Q: What is the target?

A: It is an archaeal halocyanin domain protein, possibly one domain of a longer chain. The binder is an 89-residue helical minibinder.

Q: The target's sequence is MDTATRRQLLSGIGATAVVGVAGCTSQGAETAESGPYDGVLGRANNVDAESVTDRTDAESVTVSVGVGQQGFAFGPAAVQVSPGTTVTWEWTGEGGGHNIVEDAENPAFTSKLRAEAGHTFEHTFSDPGVYTYYCSPHRGYGMIGVVEVIAE

The starting binder is NKKLKKEFYKTFKGTAYYVMRQINRKYPRRARRRQARRGSRRLIREFSRIYREEARREGVRDRDDIEDFIEDLEDDMEDEMEDIWEELQ

Predicted structure:
Amino acid sequence: MDTATRRQLLSGIGATAVVGVAGCTSQGAETAESGPYDGVLGRANNVDAESVTDRTDAESVTVSVGVGQQGFAFGPAAVQVSPGTTVTWEWTGEGGGHNIVEDAENPAFTSKLRAEAGHTFEHTFSDPGVYTYYCSPHRGYGMIGVVEVIAE
Amino acid sequence: NKKLKKEFYKTFKGTAYYVMRQINRKYPRRARRRQARRGSRRLIREFSRIYREEARREGVRDRDDIEDFIEDLEDDMEDEMEDIWEELQ
């Protein structure tokens, strides 16, 4: 039996455009690179593969830092927002020290390494796009997240 | 920065426990010591890299101070990984 895999298109971004081509049954060489955002959510903890949190109707959004069984996750791991939304990361105190670093050659946002419950870090997202980020010490253990800013 | 050094070591220790527990679950007994040594070297290398980056973000400009801390940190991390390994046997 061939495995039929359907990627859920969350924003219609070309990274998941293969879904349109694969409207027929496709044979599953579904690797870690399948799924939304070039497979990033498949590498992240605390993620249902079809779960992206839509907050495009909000001026601000809170993401918890240090959730999941070991505290090596963001909650939610993936969120969609409108341009101009402020995302606030709030530390739970679980999992030890964490930081927030955009996965980009020139990161647009980075936080300091902190462990205290209730610590916060904010960034206001102005430009449409997909912003993948991680916790430096726990990236290799799935502490990865996404903010997608949906074009107006 | 004294606060950065404290937070960094604390984060390393918690991560080291996680790594050693995963090795004990994942590998057969005869492979665990080898995998623990391999995991230790990888973790120490990655944490040294992270400290350099965090020090720059915190505004630490003295490269000798950073490298002196890294040398001390690596010695401490090696000792800690061995102690954690022995504890979890």
């Amino acid at each position: 039996m061939d495995t039929a895999t359907r990627r859920q298109l969350l924003s219609g971004i070309g990274a998941t455009a293969v879904v349109g081509v694969a409207g027929c049954t496709s044979q599953g060489a579904e690797t870690a690179e399948s799924g939304p955002y070039d497979g990033v959510l498949g590498r992240a903890n605390n993620v249902d593969a079809e779960s992206v949190t839509d907050r495009t109707d909000a001026e601000s959004v809170t993401v918890s830092v240090g959730v999941g069984q070991q505290g090596f996750a963001f909650g939610p791991a993936a969120v969609q927002v409108s341009p101009g939304t402020t995302v606030t990361w709030e530390w739970t105190g679980e999992g030890g020290g964490h930081n927030i670093v955009e996965d980009a050659e020139n990161p647009a946002f980075t936080s300091k390494l902190r462990a205290e419950a209730g610590h916060t870090f904010e960034h206001t997202f102005s430009d449409p796009g997909v912003y993948t980020y991680y916790c430096s010490p726990h990236r290799g253990y799935g502490m990865i997240g996404v903010v997608e800013v949906i074009a107006e | 920065n004294k606060k950065l050094k404290k937070e960094f070591y604390k984060t390393f220790k918690g991560t080291a426990y996680y790594v050693m527990r995963q090795i004990n679950r994942k590998y057969p007994r005869r492979a665990r010591r080898r995998q623990a040594r391999r995991g230790s070297r990888r973790l120490i290398r990655e944490f040294s890299r992270i400290y350099r980056e965090e020090a720059r973000r915190e505004g630490v400009r003295d490269r000798d101070d950073i490298e002196d801390f890294i040398e001390d940190l690596e010695d401490d991390m090696e000792d800690e990984m061995e102690d954690i390994w022995e504890e979890l046997q």

Where do they meet?

A: Mostly on the target's loops: Gln70 and Phe72, Gly95 to Gly97, Asn99, Thr110, Lys112 to Ala115, and Ser136 to His138. Tyr141 joins them from a helix. All structures and binding effects here come from computation rather than measurement. Each variant is compared with the baseline, the best design so far, and swaps always refer to the binder.

Q: What does Glu7His + Glu58Ala do?

A: Glu7, in helix 1, sits near the like-charged target Glu116. Glu58, in helix 2, touches target Lys112 and forms a salt bridge with Arg114. The variant is disfavored by the calculation. His7 hydrogen-bonds to Glu116 and meets Leu113 and Arg114, but Ala58 loses contact. Giving up the salt bridge may cost more than easing the repulsion returns.

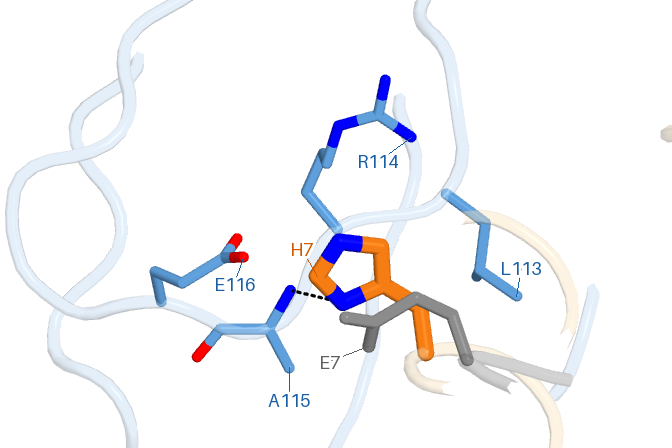
Glu7His is shown near target Leu113, Arg114 and Glu116, with the old side chain gray, the new one orange and target residues blue. These views use one predicted model apiece and draw its polar contacts as dashes; the text follows the consensus of the predictions, so the two can differ.

Q: And Thr11His + Glu80Ile?

A: Thr11, in helix 1, hydrogen-bonds to the backbone of target Gly97 and rests against Pro137. Glu80, in helix 3, has no lasting target contact. The predicted loss is large, and no reliable binding arrangement emerges. A rigid ring may crowd the glycine loop, though the swap at 80 could also contribute.

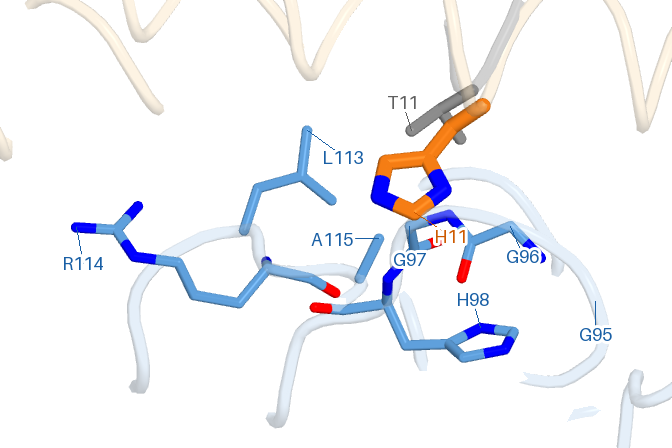
Thr11His is overlaid on the baseline pose, beside target Gly95 to His98 and Leu113.

Q: What about Tyr18Glu + Val19Thr?

A: Both lie in helix 1. Tyr18 nestles against target Gln70, Phe72 and Tyr141, and Val19 also touches Tyr141. The pair is predicted to diminish binding. Glu18 keeps the same neighbors, Thr19 hydrogen-bonds to Tyr141, and binder Gln22 reaches that ring too. A carboxylate is probably a poor substitute for a broad ring on this aromatic patch.

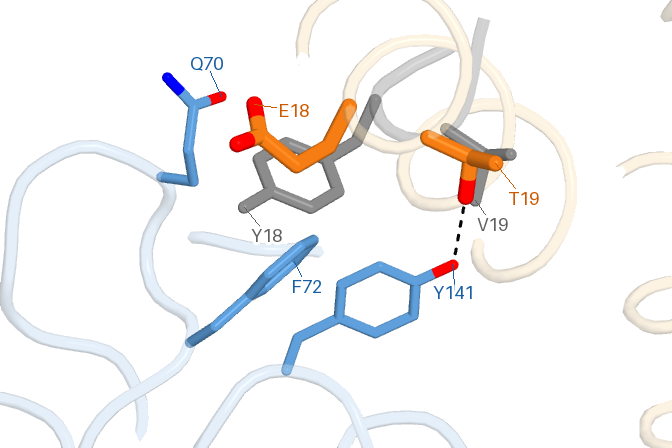
Tyr18Glu + Val19Thr is shown with target Gln70, Phe72 and Tyr141.

Q: How does Phe8Tyr + Arg57Tyr fare?

A: Phe8, in helix 1, leans on target Leu113, while Arg57, in helix 2, lies along Val101 and Thr110. The change is computed to be unfavorable. Tyr8 still meets Leu113, but Tyr57 only grazes Thr110, and binder Glu54 loses its hydrogen bond to target Asn99. The stiff ring may be unable to follow the surface as arginine does.

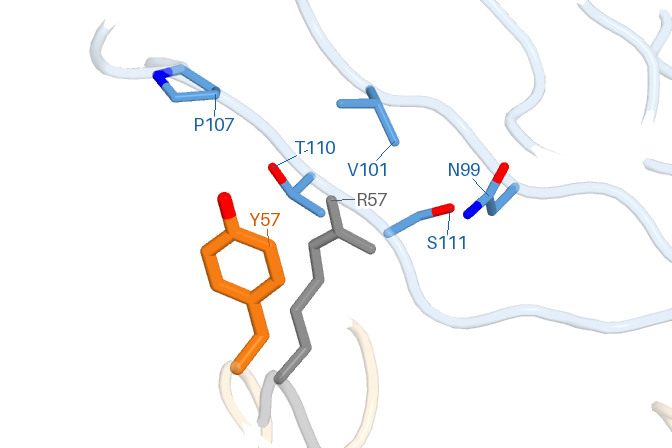
Arg57Tyr is shown near target Asn99, Val101 and Thr110.

Q: What happens with Thr11Asp + Tyr18Arg?

A: These replace the threonine bonded to target Gly97 and the tyrosine on the aromatic patch. The calculation strongly disfavors the variant and finds no dependable placement for it. Both swaps put charge on largely uncharged surfaces, which may be costly, but their effects cannot be separated.

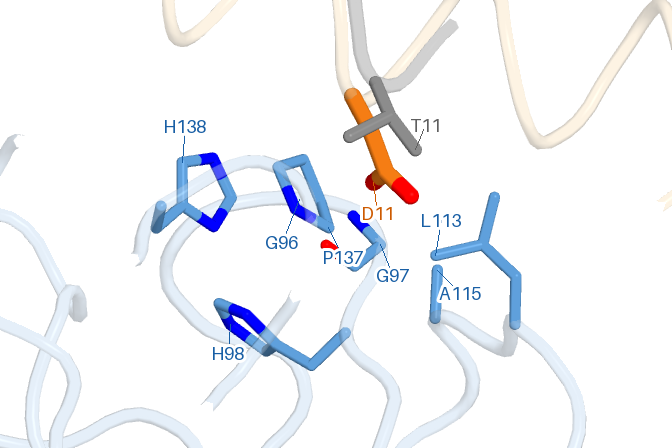
Thr11Asp is overlaid on the baseline pose, near target Gly97, Leu113 and Pro137.

Q: And Arg57Ala + Glu58Leu?

A: Arg57 covers target Val101 and Thr110, and Glu58 touches Lys112 while pairing with Arg114. The result is a large predicted loss. Ala57 falls out of contact, and Leu58 still meets Lys112 but cannot form a salt bridge. Losing packing and charge pairing together probably loosens this end of helix 2.

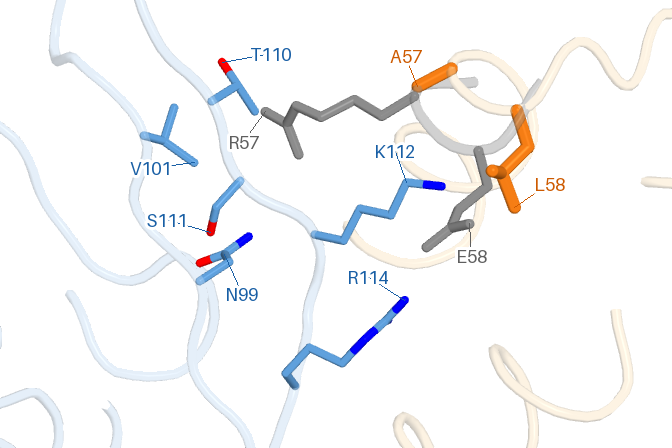
Arg57Ala + Glu58Leu is shown with target Val101, Thr110, Lys112 and Arg114.

Q: What does Phe8Thr + Glu58Pro do?

A: Phe8 supplies a ring against target Leu113, and Glu58 supplies the acid beside Lys112 and Arg114. Binding is predicted to diminish sharply, with no trustworthy model of the complex. Threonine offers less nonpolar surface, while proline removes the charge and may distort helix 2. Either could be responsible.

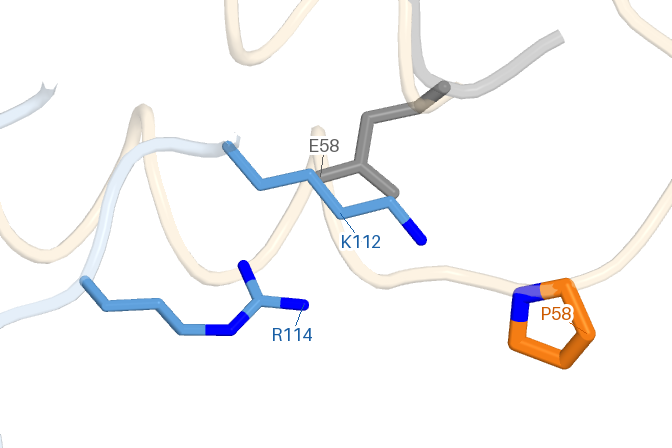
Glu58Pro is overlaid on the baseline pose, beside target Lys112 and Arg114.

Q: What about Tyr18Arg + Arg57Gln?

A: Tyr18 sits on target Gln70, Phe72 and Tyr141, and Arg57 on Val101 and Thr110. This is computed to be very unfavorable. The binder shifts, leaving Arg18 against Phe72 alone and Gln57 just brushing Lys112. Weakening widely separated supports may be what lets it slide.

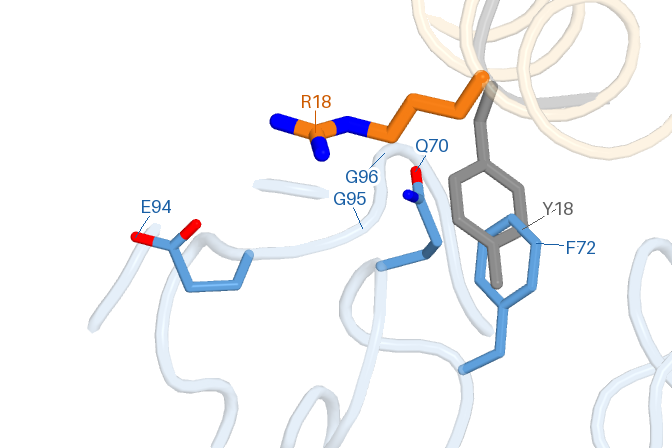
Tyr18Arg is shown near target Gln70, Phe72 and Gly95, with the old binder overlaid on the new pose.

Q: How does Gly14Pro + Tyr17Arg fare?

A: Both positions are in helix 1, and neither residue consistently touches the target. The variant is favored by the calculation and becomes the baseline. Pro14 now rests on target Gly95, binder Lys10 reaches Ala115, and Arg17 makes no lasting contact. Proline often disrupts helices, but here its compact ring may fill a gap against the glycine loop. Arg17 could contribute indirectly.

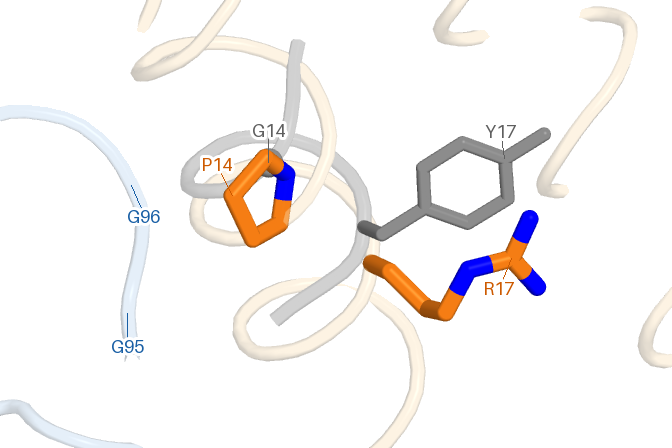
Gly14Pro + Tyr17Arg is shown with target Gly95 and Gly96.

Q: And Thr11Met + Glu46Arg?

A: Thr11 bonds to target Gly97 and touches Pro137, while Glu46, in helix 2, has no regular partner on the target. The pair is predicted to boost binding and is carried forward as the baseline. Met11 makes a backbone-to-backbone hydrogen bond with Gly97 and also lies against Leu113 and Arg114. Arg46 rests on Pro137 and hydrogen-bonds to its backbone and to Tyr141.

Binder Pro14 also gains target Gly96, Tyr51 gains Leu113, and Lys3 leaves the like-charged Arg114, as does the neighboring contact from Glu7. Flexible methionine may fit where histidine and aspartate seem not to, and arginine has the reach to donate new hydrogen bonds. Neither swap can take sole credit.

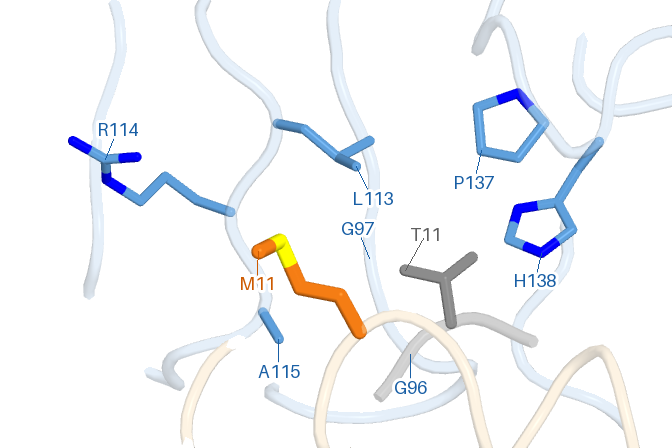
Thr11Met is shown among target Gly97, Leu113, Arg114 and Pro137.

Q: What happens with Phe47Ile + Glu54Gln?

A: Both are in helix 2. In this baseline, Phe47 spans target Leu113 and Pro137, while Glu54 touches Lys112 and hydrogen-bonds to the Leu113 backbone. The calculation disfavors the variant. Ile47 loses contact, and Gln54 only skims Lys112 and Leu113. Isoleucine may be too short to bridge the nonpolar surfaces, although this pair alone cannot settle the cause.

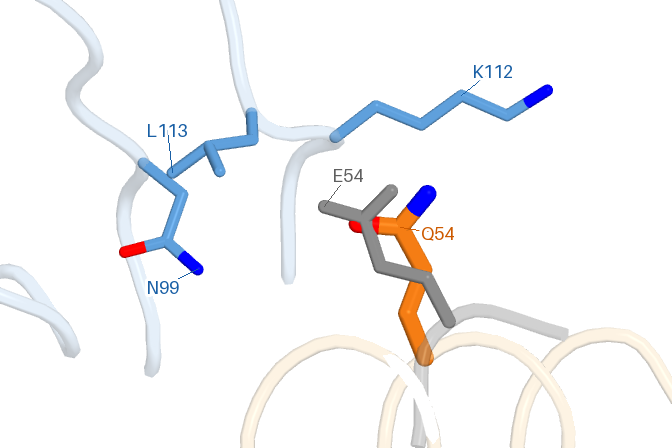
Glu54Gln is shown near target Asn99, Lys112 and Leu113.

Q: What about Thr15Ser + Arg57Gly?

A: Thr15, in helix 1, both touches and hydrogen-bonds to target His138. Arg57 now rests on Thr110. The outcome is a predicted loss. Ser15 keeps the hydrogen bond but not the packing, and Gly57 loses contact. The missing methyl group and arginine chain may both matter, and glycine could also loosen the helix.

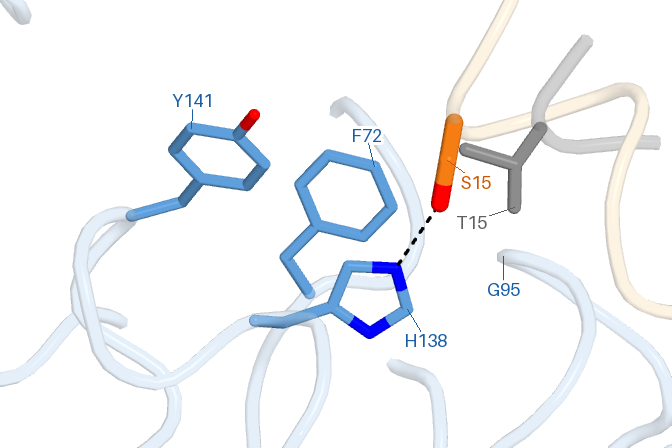
Thr15Ser is shown near target Phe72, His138 and Tyr141.

Q: What does Met11Phe + Thr15Phe do?

A: Met11 lies against target Gly97, Leu113 and Arg114, and Thr15 bonds to His138. The variant is computed to be highly unfavorable, and its position on the target becomes uncertain. Rigid rings probably overfill this close-fitting face, and phenylalanine has no hydroxyl to offer His138.

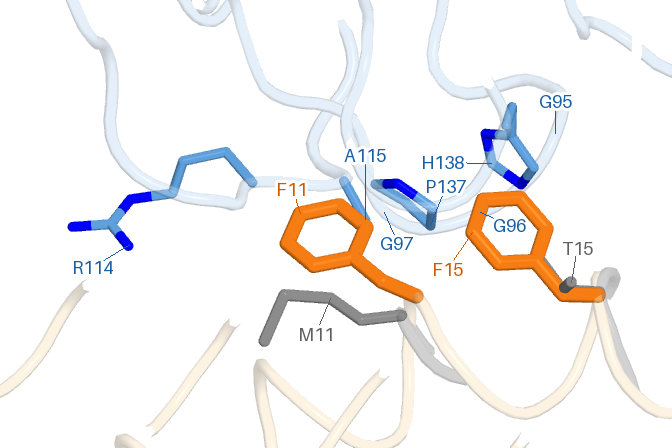
Met11Phe + Thr15Phe is overlaid on the baseline pose, near target Gly97, Arg114 and His138.

Q: And Phe47Ile + Trp85Phe?

A: Phe47 bridges target Leu113 and Pro137, while Trp85, in helix 3, makes no sustained target contact. Binding is predicted to diminish. Neither new residue holds on to the target. With Ile47 again out of contact, the lost ring is the likelier cause, though an effect of Phe85 on the fold remains possible.

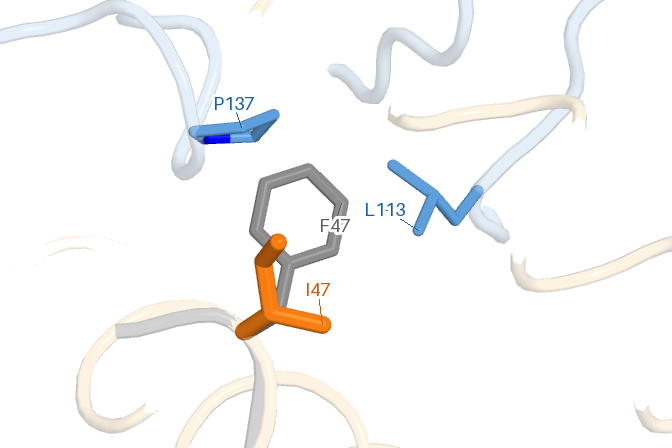
Phe47Ile is shown with target Leu113 and Pro137.

Q: How does Glu54Gln + Asp62Ser fare?

A: Glu54 touches target Lys112 and bonds to the Leu113 backbone. Asp62, in a binder loop, has no steady partner on the target. Predicted binding is essentially unchanged, so the baseline stays. Gln54 keeps those interactions, and Ser62 adds none. The charge at 54 seems dispensable, which points to Phe47Ile as the main cost when it accompanies Glu54Gln.

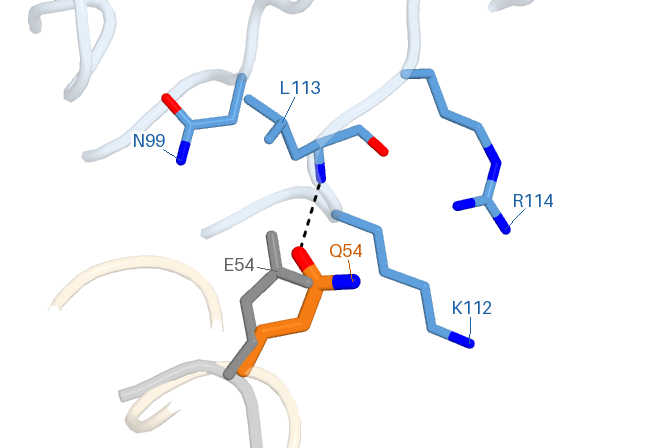
Glu54Gln is shown beside target Lys112, Leu113 and Arg114.

Q: What about Lys6Arg + Asn24Phe?

A: Both are in helix 1, without persistent target contacts. The pair is disfavored by the calculation. The new residues make no such contacts either, so the interface does not explain the result.

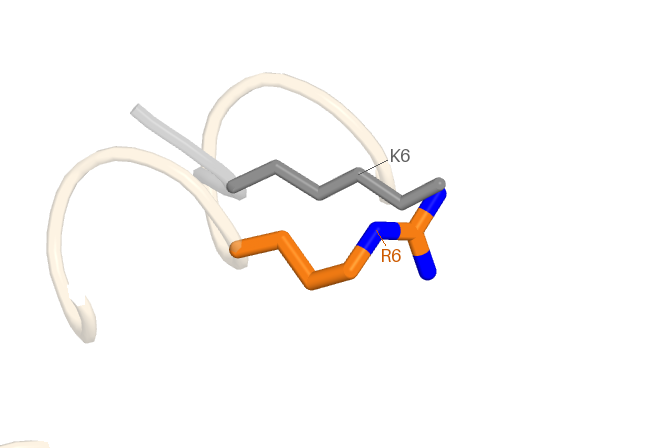
Lys6Arg is shown, with no target residue close enough to draw.

Q: Which design comes out best overall?

A: The one carrying Thr11Met + Gly14Pro + Tyr17Arg + Glu46Arg. It is a large predicted gain over the start, with a confidently modelled interface.

Its sequence is NKKLKKEFYKMFKPTARYVMRQINRKYPRRARRRQARRGSRRLIRRFSRIYREEARREGVRDRDDIEDFIEDLEDDMEDEMEDIWEELQ

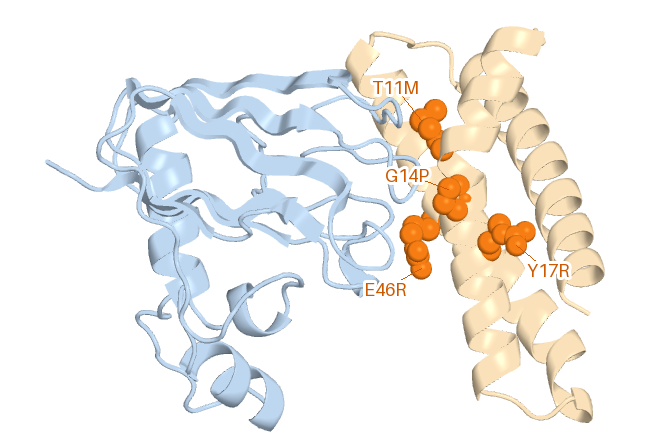
The whole final complex is shown with the target pale blue, the binder pale orange and the changed side chains as orange spheres.

Q: What does this target want from a binder?

A: Since the swaps come in pairs, preferences at single positions are inferences. On helix 1, the predictions favor flexible, nonpolar Met11 beside target Gly97 and Leu113, compact Pro14 against Gly95 and Gly96, a small hydrogen-bonding residue like Thr15 at His138, and aromatic Tyr18 against Phe72 and Tyr141.

On helix 2, they favor Arg46 reaching the target's Pro137 backbone and Tyr141, with Phe47, Ile50 and Tyr51 covering the nonpolar surface around Leu113 and Pro137. Position 54 accepts glutamate or glutamine for its bond to the Leu113 backbone. Long Arg57 suits Thr110, and acidic Glu58 suits the basic patch, where it ends up paired with Lys112.

The predictions disfavor variants with rings or aspartate at 11, a bulky ring at 15, charge at 18, isoleucine at 47, a replacement for Arg57, or no acid at 58.